Designing an antibody Fv against an Scr1 family regulator

The target was an Scr1 family TA system antitoxin-like transcriptional regulator from Streptomyces, possibly a single domain of it.

Target sequence: MPGIWIYASTLVPGPLQVPRYRMAVRAYPFAGESGHFEADLPRDIPAAFVLEESVLHHQVGDPDIMTAQISHLIGLLSVDSDISIAVIPLQSARSVGQLPREPFAIINGHKVLLPVASLPLEISHRDQVSRYSSAFFWLHQAALTGAAARRHLESLAGLQPALHTDRKT

Starting Fv, with VH and VL each numbered sequentially: VH: QVQLVQSGAEVKKTGSSVKVSCKASGYPVGSRRVHWVRQAPGQALEWMGHFLNFVNETKYNDKFKGRVTLTVDRSMSTAYMELSSLRSEDTAMYYCKTRFGRSYYWGQGTMVTVSS VL: DIVMTQSPDSLAVSLGERATINCKSSQSLLLESLDINLLTWYQQKPGQPPKLLIYWGSNLESGVPDRFSGSGSGTDFTLTISSLQAEDVAVYYCQNSDNDQWTFGQGTKVEIK

The predicted pose of the binder on its target:
């Protein structure tokens, strides 16, 4: 199946980052290889993202950057597109196979990328790619999608108060 | 070259079900979100829901109270909309619609007539 | 549900004259993070599926004549046909295109006077 599947448990993945978030991540030593993928998505390629809610609680830069980042995700959920964004709430009851795990990407169903060092590890062995594919679907089943994900993200934006008080009035 | 071709007109009795097909060509049907919209004669358009098979994501319009089921058969390159417990009010033209690139593609429509 | 209300229900305009259709949503359709309005305009002729004219409030779809334009933001939107042509006789719909739930206006029938 063509497409890019990304599970994020540390940082917002590169394709979903606002510029300010991306710049703030790059200011940290060694953060560029940890928990995100820098490459932009090719145009017209389907993409699915499963984000652990904890990713959005880690303050990258300042609270204004985090609120802008969350607002961007809300925006992406609101437009008609081939991008899927799912969010696993911190309080989710999880079954076997849905426990939080290392970040990973699956490329076109043939390759897994693990962003765990300065050089991403690549896995192309069919059995291992299949295991990561199953993990992605099980994690996605634990996640909120669509309107539920959007409402959840809106609640998180309200729990990050600095941005709304910075409206310059 | 993206094209959506729907199944032919149907006449159904109240209480039965209908399954409208939407065959896609020019792209992998499971990789794109498919919306279903209907229009009763002389009435406004009404959204029924959407399905993205790639990650098995569905959203239904609550007005149908679980009577709608959206599916995709990738081997047949076809999306389906099934509406159960048909009522006379379900008489309408049913459309499938998808987005590919920056363009929107509609099926030609399938007339479903429900009579007692 | 976001309710979409169009006015007028029907409109008769002489060839070459301006036609104006209004659409009001019950909630704001402005998506501030992307600076777009989730508002779409369609044209529908008898026996045909709807044809996309305007997306995101004001963006003209490829292949649509530039006599069509969309304006407005938030809750109030306008479709304008600057110089009505015979082929523009149709029903026009506005749509809340929020991916959570699409809702459509009741339609505006445009006729030649």
């Amino acid at each position: 199946m063509p497409g890019i599947w990304i599970y994020a448990s540390t940082l917002v993945p590169g394709p979903l980052q606002v510029p300010r978030y991306r710049m703030a991540v790059r200011a940290y030593p060694f953060a560029g290889e940890s928990g995100h993928f820098e490459a932009d998505l090719p145009r017209d390629i389907p993409a699915a993202f499963v984000l652990e809610e904890s990713v959005l609680h880690h303050q990258v830069g300042d609270p204004d950057i985090m609120t802008a980042q969350i607002s961007h995700l809300i925006g992406l959920l609101s437009v008609d597109s081939d991008i899927s964004i799912a969010v696993i709430p911190l309080q989710s009851a999880r079954s076997v196979g849905q426990l939080p795990r290392e970040p990973f990407a699956i490329i076109n169903g043939h390759k897994v990328l693990l962003p765990v060092a300065s050089l991403p590890l690549e896995i192309s062995h069919r059995d291992q790619v299949s295991r990561y594919s199953s993990a992605f679907f099980w994690l996605h089943q634990a996640a909120l999608t669509g309107a539920a994900a959007r409402r959840h993200l809106e609640s998180l934006a309200g729990l990050q108060p600095a941005l709304h008080t910075d409206r310059k009035t | 070259q993206v094209q959506l071709v729907q199944s032919g007109a149907e006449v159904k009795k109240t209480g039965s079900s209908v399954k409208v097909s939407c065959k896609a060509s020019g792209y992998p049907v499971g990789s794109r979100r498919v919306h279903w919209v209907r229009q009763a004669p002389g009435q406004a358009l009404e959204w029924m829901g959407h399905f993205l098979n790639f990650v098995n994501e569905t959203k239904y319009n609550d007005k149908f109270k679980g009577r709608v089921t959206l599916t995709v058969d990738r081997s047949m390159s076809t999306a389906y909309m099934e509406l159960s417990s048909l009522r006379s009010e379900d008489t309408a033209m049913y459309y499938c619609k998808t987005r590919f690139g920056r363009s929107y593609y509609w099926g030609q429509g399938t007339m479903v007539t429900v009579s007692s | 549900d976001i309710v979409m209300t169009q006015s007028p229900d029907s409109l008769a305009v002489s060839l070459g004259e301006r036609a104006t259709i209004n659409c009001k949503s019950s909630q704001s359709l402005l998506l501030e993070s992307l600076d777009i309005n989730l508002l779409t305009w369609y044209q529908q002729k008898p026996g045909q599926p709807p044809k996309l004219l305007i997306y995101w409030g004001s963006n003209l779809e490829s292949g649509v004549p530039d006599r069509f334009s969309g304006s407005g933001s938030g809750t109030d939107f306008t479709l304008t046909i600057s110089s009505l042509q015979a082929e523009d006789v149709a029903v026009y719909y506005c749509q809340n295109s929020d991916n959570d739930q699409w809702t459509f206006g009741q339609g505006t029938k445009v006729e030649i006077k």

All structures and binding outcomes described here came from prediction, and none was measured.

Trial 1. Swapping in VL Glu32Ser + Ser97Asn + Asn99Pro was predicted to leave the Fv about as good a binder as the starting design. VL Asn99 had formed a backbone hydrogen bond with target Ser78 and rested against Ser78, Val79 and Asp80. Proline, which has no backbone amide hydrogen, lost that bond and the Asp80 contact, at no evident net cost. VL position 32 had no lasting target contact with either side chain, and VL position 97 only grazed Ser78. The starting design remained the running best.

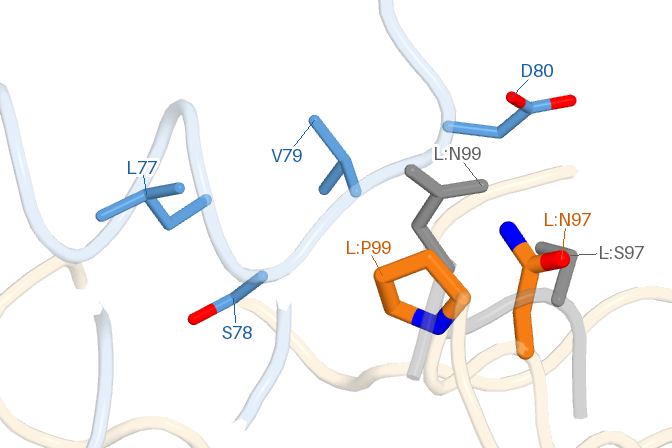
VL Asn99Pro and Ser97Asn near target Leu77, Ser78, Val79 and Asp80, with old side chains in gray, new ones in orange and target residues in blue. These views use one predicted model apiece and draw its polar contacts as dashes; a bond that most other predictions lack is treated as absent in the text.

Trial 2. VL Leu30Tyr + Glu32Ser + Asp98Phe tightened the predicted hold on the target. In CDR-L3, VL Asp98 gave up a salt bridge with target Arg150, and the phenylalanine lay against Ser78 at the end of a target helix. Arg150 found a new hydrogen-bond partner in VL Gln101, which may have offset the loss. At target Asp80, a hydrogen bond from VH Tyr104 appeared as the salt bridge from VH Lys97 disappeared, while VL Asp100 slipped off target Ala147. VL positions 30 and 32 made no steady contact, making the phenylalanine a plausible but unproven source of the gain. All three changes were carried forward.

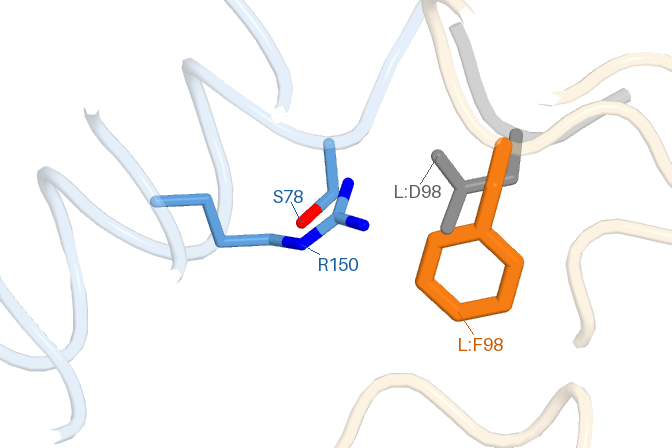
VL Asp98Phe with target Ser78 and Arg150.

Trial 3. In the model, VL Leu34Phe + Ser97Asn + Asn99Pro appeared to make the Fv worse at binding than the running best. VL Phe34 spread from the leucine's contact with target Gly75 onto His72, Leu76 and Val79, and VL Asn97 again only brushed Ser78. VL Pro99 touched Asp80 but removed the backbone bond to Ser78. VH Arg33 also lost a hydrogen bond to the target Ile83 backbone, and VL Trp102 left Asp80. These losses may have outweighed the added packing, and the set was dropped.

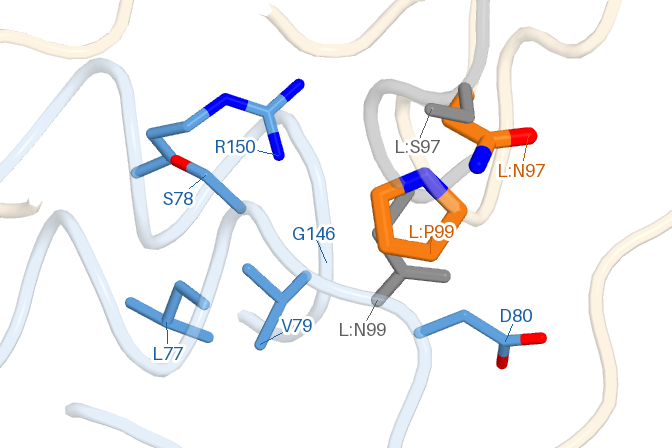
VL Asn99Pro and Ser97Asn with target Leu77 to Asp80, Gly146 and Arg150.

Trial 4. Predicted binding after VH Leu52Ile + Phe54Leu and VL Leu38Phe + Asn99Thr was much weaker. No reliable complex emerged, so only the old contacts could be read. VH Phe54, in CDR-H2, had covered a largely nonpolar target patch of Gly3, Trp5, Pro46, Ala47 and Ala48, which leucine would probably fill less well. VL Leu38 and Asn99 had both met target Ser78, while VH Leu52 had hardly reached Ser84. No single change could be blamed, and none was kept.

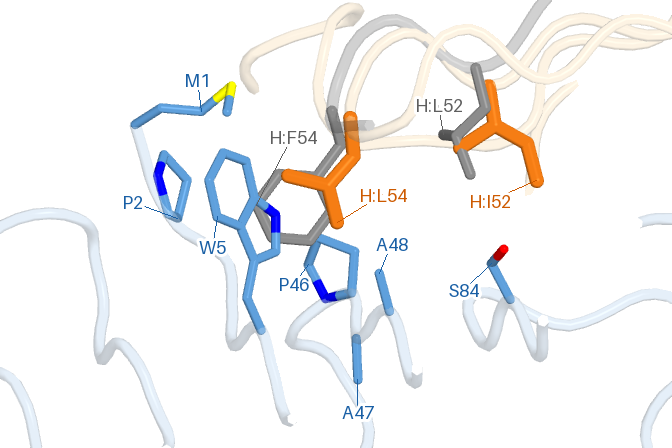
VH Phe54Leu and Leu52Ile with target Met1, Trp5, Pro46, Ala47, Ala48 and Ser84.

Trial 5. Introducing VH Gly101Glu and VL Leu34Phe + Glu61Asp + Ser97Asn gave a stronger predicted binder. VL Phe34, in CDR-L1, again covered target His72, Gly75, Leu76 and Val79. Glycine leaves room on a helix surface, and a flat ring can settle there while reaching nonpolar neighbors. VL Asp61 made no steady contact, VL Asn97 still skimmed Ser78, and VL Asn99 lost its packing on Val79. VH Glu101 came near the like-charged target Asp44, which offered no explanation for a gain.

The phenylalanine therefore seemed the likeliest contributor, although it was never tested alone. The contrast with trial 3 suggested that VL Pro99 had been costly there, but trial 1 had tolerated it, so any penalty probably depended on context. This design, with all four changes, became the running best.

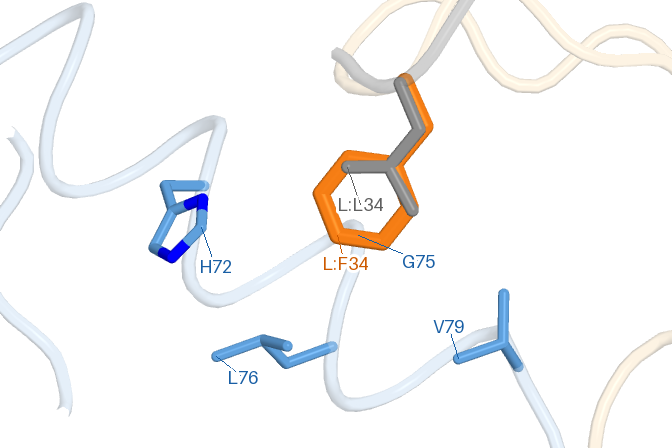
VL Leu34Phe with target His72, Gly75, Leu76 and Val79.

Trial 6. VH Phe54Gly + Arg99Tyr and VL Asn99Ser + Asp100Glu greatly loosened the modelled hold. The Fv took up a different pose. Glycine offered no side chain for the patch around target Trp5, and VH Tyr99 rested on Pro46, whereas the arginine had bonded to the Asp80 backbone and paired with Asp82. VL Ser99 lost the bonds to the target backbone at Leu77 and Ser78, and VL Glu100 lost the one at Ala147. Removing several anchors together probably undid the original pose, and the changes were discarded.

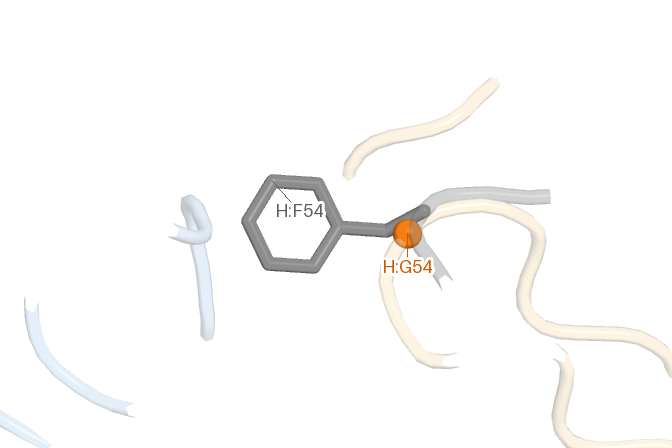
VH Phe54Gly, with the old binder laid onto the new pose and no target residue near enough to be drawn.

Trial 7. In the model, VH Gly30Asn + Phe54Leu and VL Ser33Asp + Phe34Leu appeared to leave the Fv far worse at binding. VH Leu54 kept a backbone bond to target Trp5 and much of the packing, but no longer reached Met1 or Gly3. VL Leu34 only skimmed the helix that phenylalanine had covered. VL Asp33 traded a hydrogen bond to the Ser71 backbone for one to His72, and VH Asn30 made no steady contact. VH Lys59 also let go of target Thr145. Shrinking both aromatic residues plausibly cost more than new contacts from CDR-H1 restored, so the running best stood.

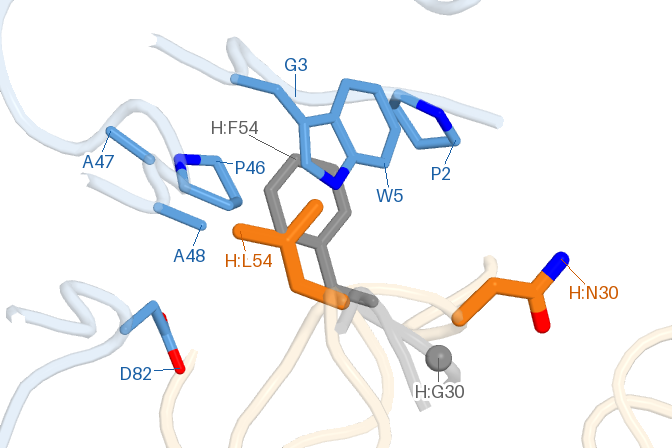
VH Phe54Leu and Gly30Asn with target Gly3, Trp5, Pro46, Ala47, Ala48 and Asp82.

Trial 8. Predicted binding after VH Arg33Thr + His35Thr + Val55Thr was far weaker. In CDR-H1, VH Arg33 had hydrogen-bonded to the target backbone at Ser81 and Ile83, and VH His35 to Asp80. Neither threonine held a contact, presumably being too short to reach this loop. VH Thr55 barely met target His140, on which valine had packed, and VH Lys59 left Thr145. VH Lys97 regained its salt bridge with Asp80 and VH Glu57 engaged His140, apparently without making up the difference. Nothing was carried forward.

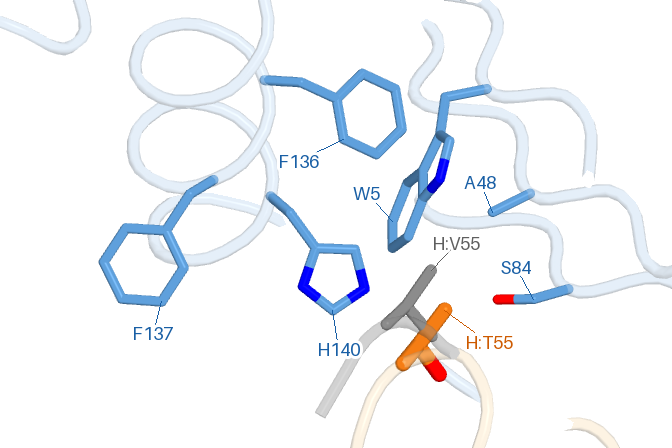
VH Val55Thr with target Trp5, Ala48, Ser84, Phe136, Phe137 and His140.

Trial 9. Swapping in VH His35Lys + Lys59Asn and VL Ser33Gln + Leu38His produced a much weaker predicted binder. Some new contacts looked favorable: VH Lys35 formed a salt bridge with target Asp80, and VL Gln33 added bonding and packing at Ser71 and packing on Gly75. However, the shorter VH Asn59 lost the lysine's hydrogen bonds to Thr145, and VL His38 moved from Ser78 to Val79. The salt bridge from VH Arg99 to target Asp82 and the bond from VL Gln101 to Arg150 also broke. The local gains seemed to come at the expense of the wider network, and the set was rejected.

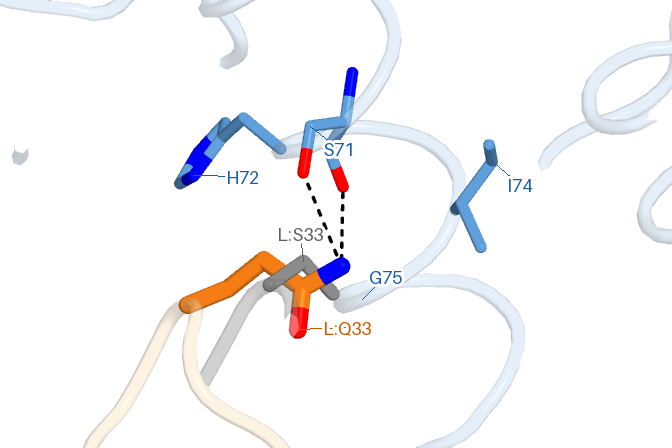
VL Ser33Gln with target Ser71, His72, Ile74 and Gly75.

Trial 10. VH Lys59Gln and VL Leu38Asp + Asp100Glu left the computed hold far looser than that of the running best. Like asparagine before it, VH Gln59 failed to hold target Thr145, suggesting that lysine's reach or charge mattered. VL Glu100 touched Gly146 but lost the bond to the Ala147 backbone. VL Asp38 shifted from Ser78 to Val79, placing a charge against a nonpolar side chain. VL Leu31 came off Gly75 and VL Asn99 lost its bonds to Leu77 and Ser78, as though VL had eased away from the helix. These changes were not retained.

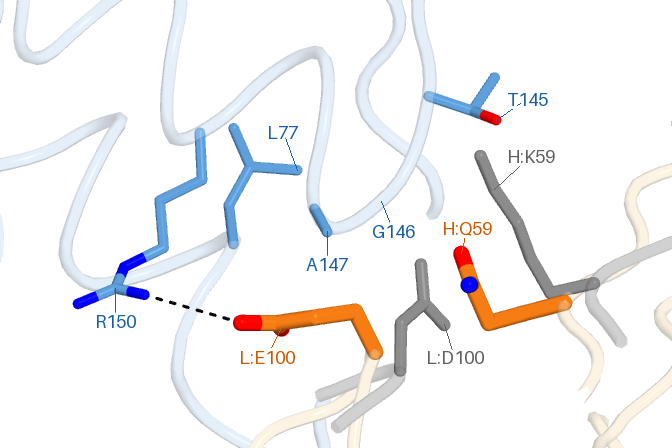
VL Asp100Glu and VH Lys59Gln with target Leu77, Thr145, Gly146, Ala147 and Arg150.

Trial 11. In the model, VH Arg33His + Phe54Val and VL Leu38Thr appeared to make binding much worse. The Fv found no dependable pose. Each change shortened a contacting side chain: VH Arg33 had reached the target Ser81 and Ile83 backbone, VH Phe54 the Trp5 patch, and VL Leu38 Ser78. Lost reach was a reasonable but unconfirmed explanation, and the running best was unchanged.

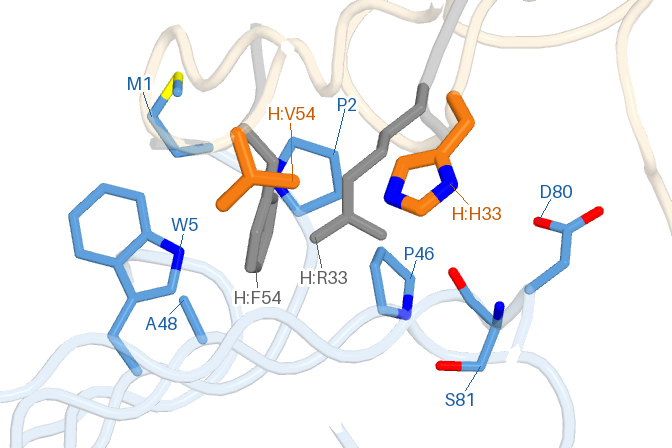
VH Phe54Val and Arg33His with target Met1, Trp5, Pro46, Ala48, Asp80 and Ser81.

Trial 12. Predicted binding after VH Arg99Asp + Glu101Phe and VL Asn99Ser was much weaker. The complex could not be modelled with confidence. Removing VH Glu101 should have relieved the like-charge approach to target Asp44, but VH Asp99 put a negative charge where arginine had engaged Asp80 and Asp82. Repulsion there was a likely cause, perhaps compounded by replacing VL Asn99 beside Leu77 and Ser78. The set was abandoned.

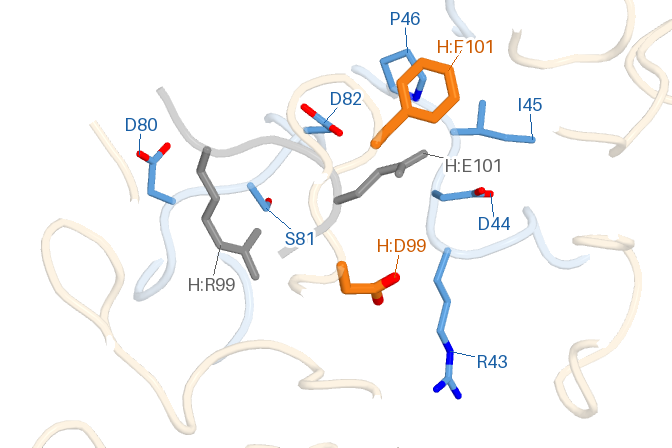
VH Glu101Phe and Arg99Asp with target Arg43, Asp44, Pro46, Asp80, Ser81 and Asp82.

Trial 13. Introducing VH Ser31Asn + Arg33Tyr + Leu52Asp and VL Ser32Met gave a far poorer predicted binder. The Fv docked differently, with VH Tyr33 on target Arg43 and VH Asn31 displaced from Pro46 to the edge of Val79 and Asp80. VH Asp52 and VL Met32 made no steady contact. Like threonine in trial 8, tyrosine did not reproduce arginine's bonds to the Ser81 and Ile83 backbone, so size alone seemed insufficient. None of the changes was kept.

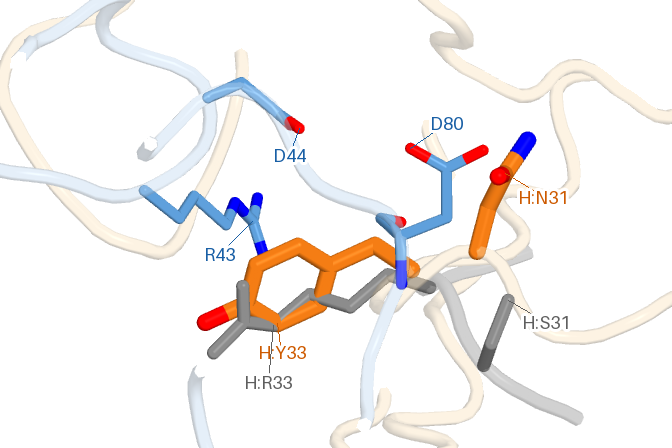
VH Arg33Tyr and Ser31Asn with target Arg43, Asp44 and Asp80, the old binder laid onto the new pose.

Trial 14. VH Gly30Ile and VL Phe34Tyr + Leu38Phe + Phe98Trp greatly loosened the predicted hold. No trustworthy pose was obtained. Every change added bulk, with VH position 30 beside target Met1, VL position 34 against the helix at Gly75, and VL positions 38 and 98 both at Ser78. Crowding, or a tyrosine hydroxyl on a largely nonpolar surface, might have been responsible. The running best was retained.

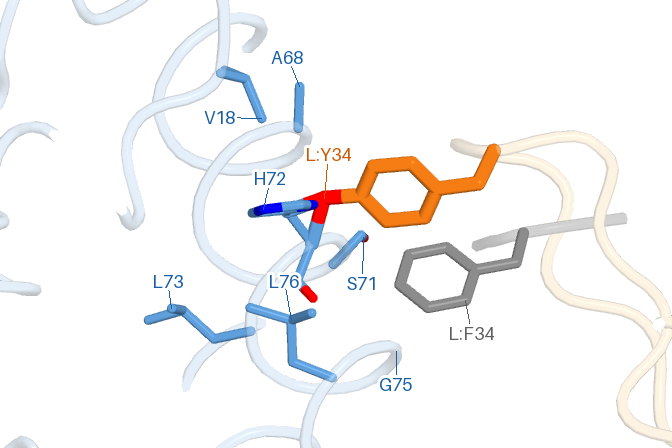
VL Phe34Tyr with target Val18, Ala68, Ser71, His72, Leu73, Gly75 and Leu76.

Trial 15. In the model, VH Phe54Tyr + Arg99Pro and VL Tyr30Arg + Phe34Leu appeared to leave the Fv far worse at binding. The pose shifted. VH Tyr54 still met target Met1, Trp5 and Ala48, but lost Gly3, Pro46, Ala47 and the backbone bond to Trp5. VH Pro99 touched Asp80 and Ser81 but could supply neither of arginine's polar interactions. VL Leu34 slid to Ser71 and Ile74, VL Arg30 made no steady contact, and VH Lys59 left Thr145. These losses probably accounted for the decline, and the changes were dropped.

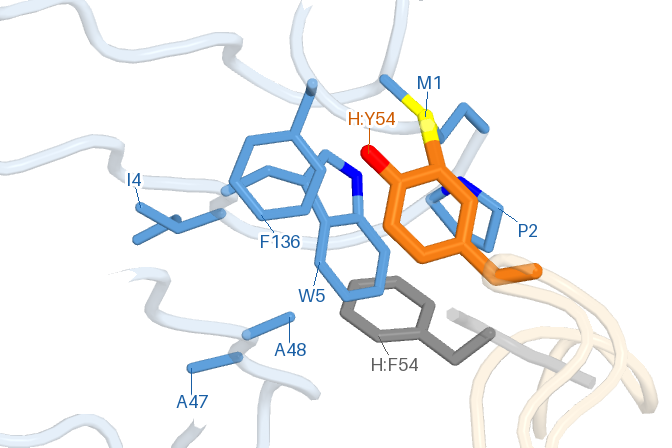
VH Phe54Tyr with target Met1, Pro2, Ile4, Trp5, Ala47, Ala48 and Phe136.

The best design overall was that of trial 5, carrying VH Gly101Glu and VL Leu30Tyr + Glu32Ser + Leu34Phe + Glu61Asp + Ser97Asn + Asp98Phe. It was predicted to bind far better than the starting Fv, with a confidently modelled interface.

Final sequence: VH: QVQLVQSGAEVKKTGSSVKVSCKASGYPVGSRRVHWVRQAPGQALEWMGHFLNFVNETKYNDKFKGRVTLTVDRSMSTAYMELSSLRSEDTAMYYCKTRFERSYYWGQGTMVTVSS VL: DIVMTQSPDSLAVSLGERATINCKSSQSLYLSSFDINLLTWYQQKPGQPPKLLIYWGSNLDSGVPDRFSGSGSGTDFTLTISSLQAEDVAVYYCQNNFNDQWTFGQGTKVEIK

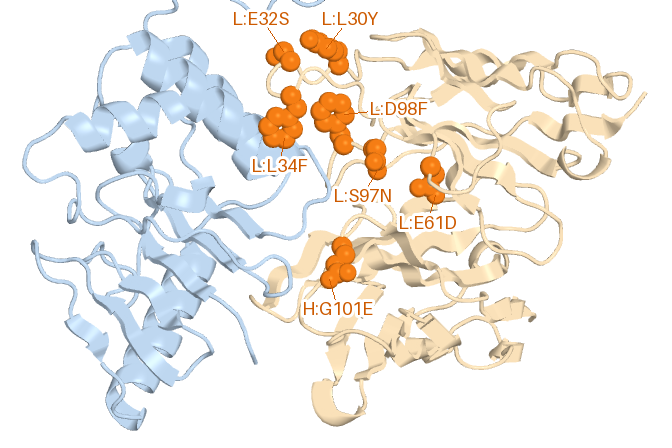
The whole final complex, with the target in pale blue, the binder in pale orange and side chains that differ from the start as orange spheres.

Because changes always came in groups, preferences at single positions remained inferences. The predictions favored phenylalanine at VH 54 for the target's Trp5 and Pro46 to Ala48 patch, at VL 34 for the helix around Gly75, and at VL 98 against Ser78. For the acidic target loop from Asp80 to Ile83, they favored long, positively charged hydrogen-bond donors, namely VH Arg32, Arg33 and Arg99, supported by VH His35. Around these, they favored keeping VH Lys59 on target Thr145, VH Val55 on His140, VL Leu38 and Asn99 at Ser78, and VL Asp100 and Gln101 at Ala147 and Arg150.

The predictions disfavored sets of changes that shrank the phenylalanines at VH 54 or VL 34 or gave them a hydroxyl, added bulk around target Ser78, shortened VH Lys59, or removed arginines facing the acidic loop. Above all, they favored extending nonpolar packing while preserving the existing hydrogen bonds to the target's backbone.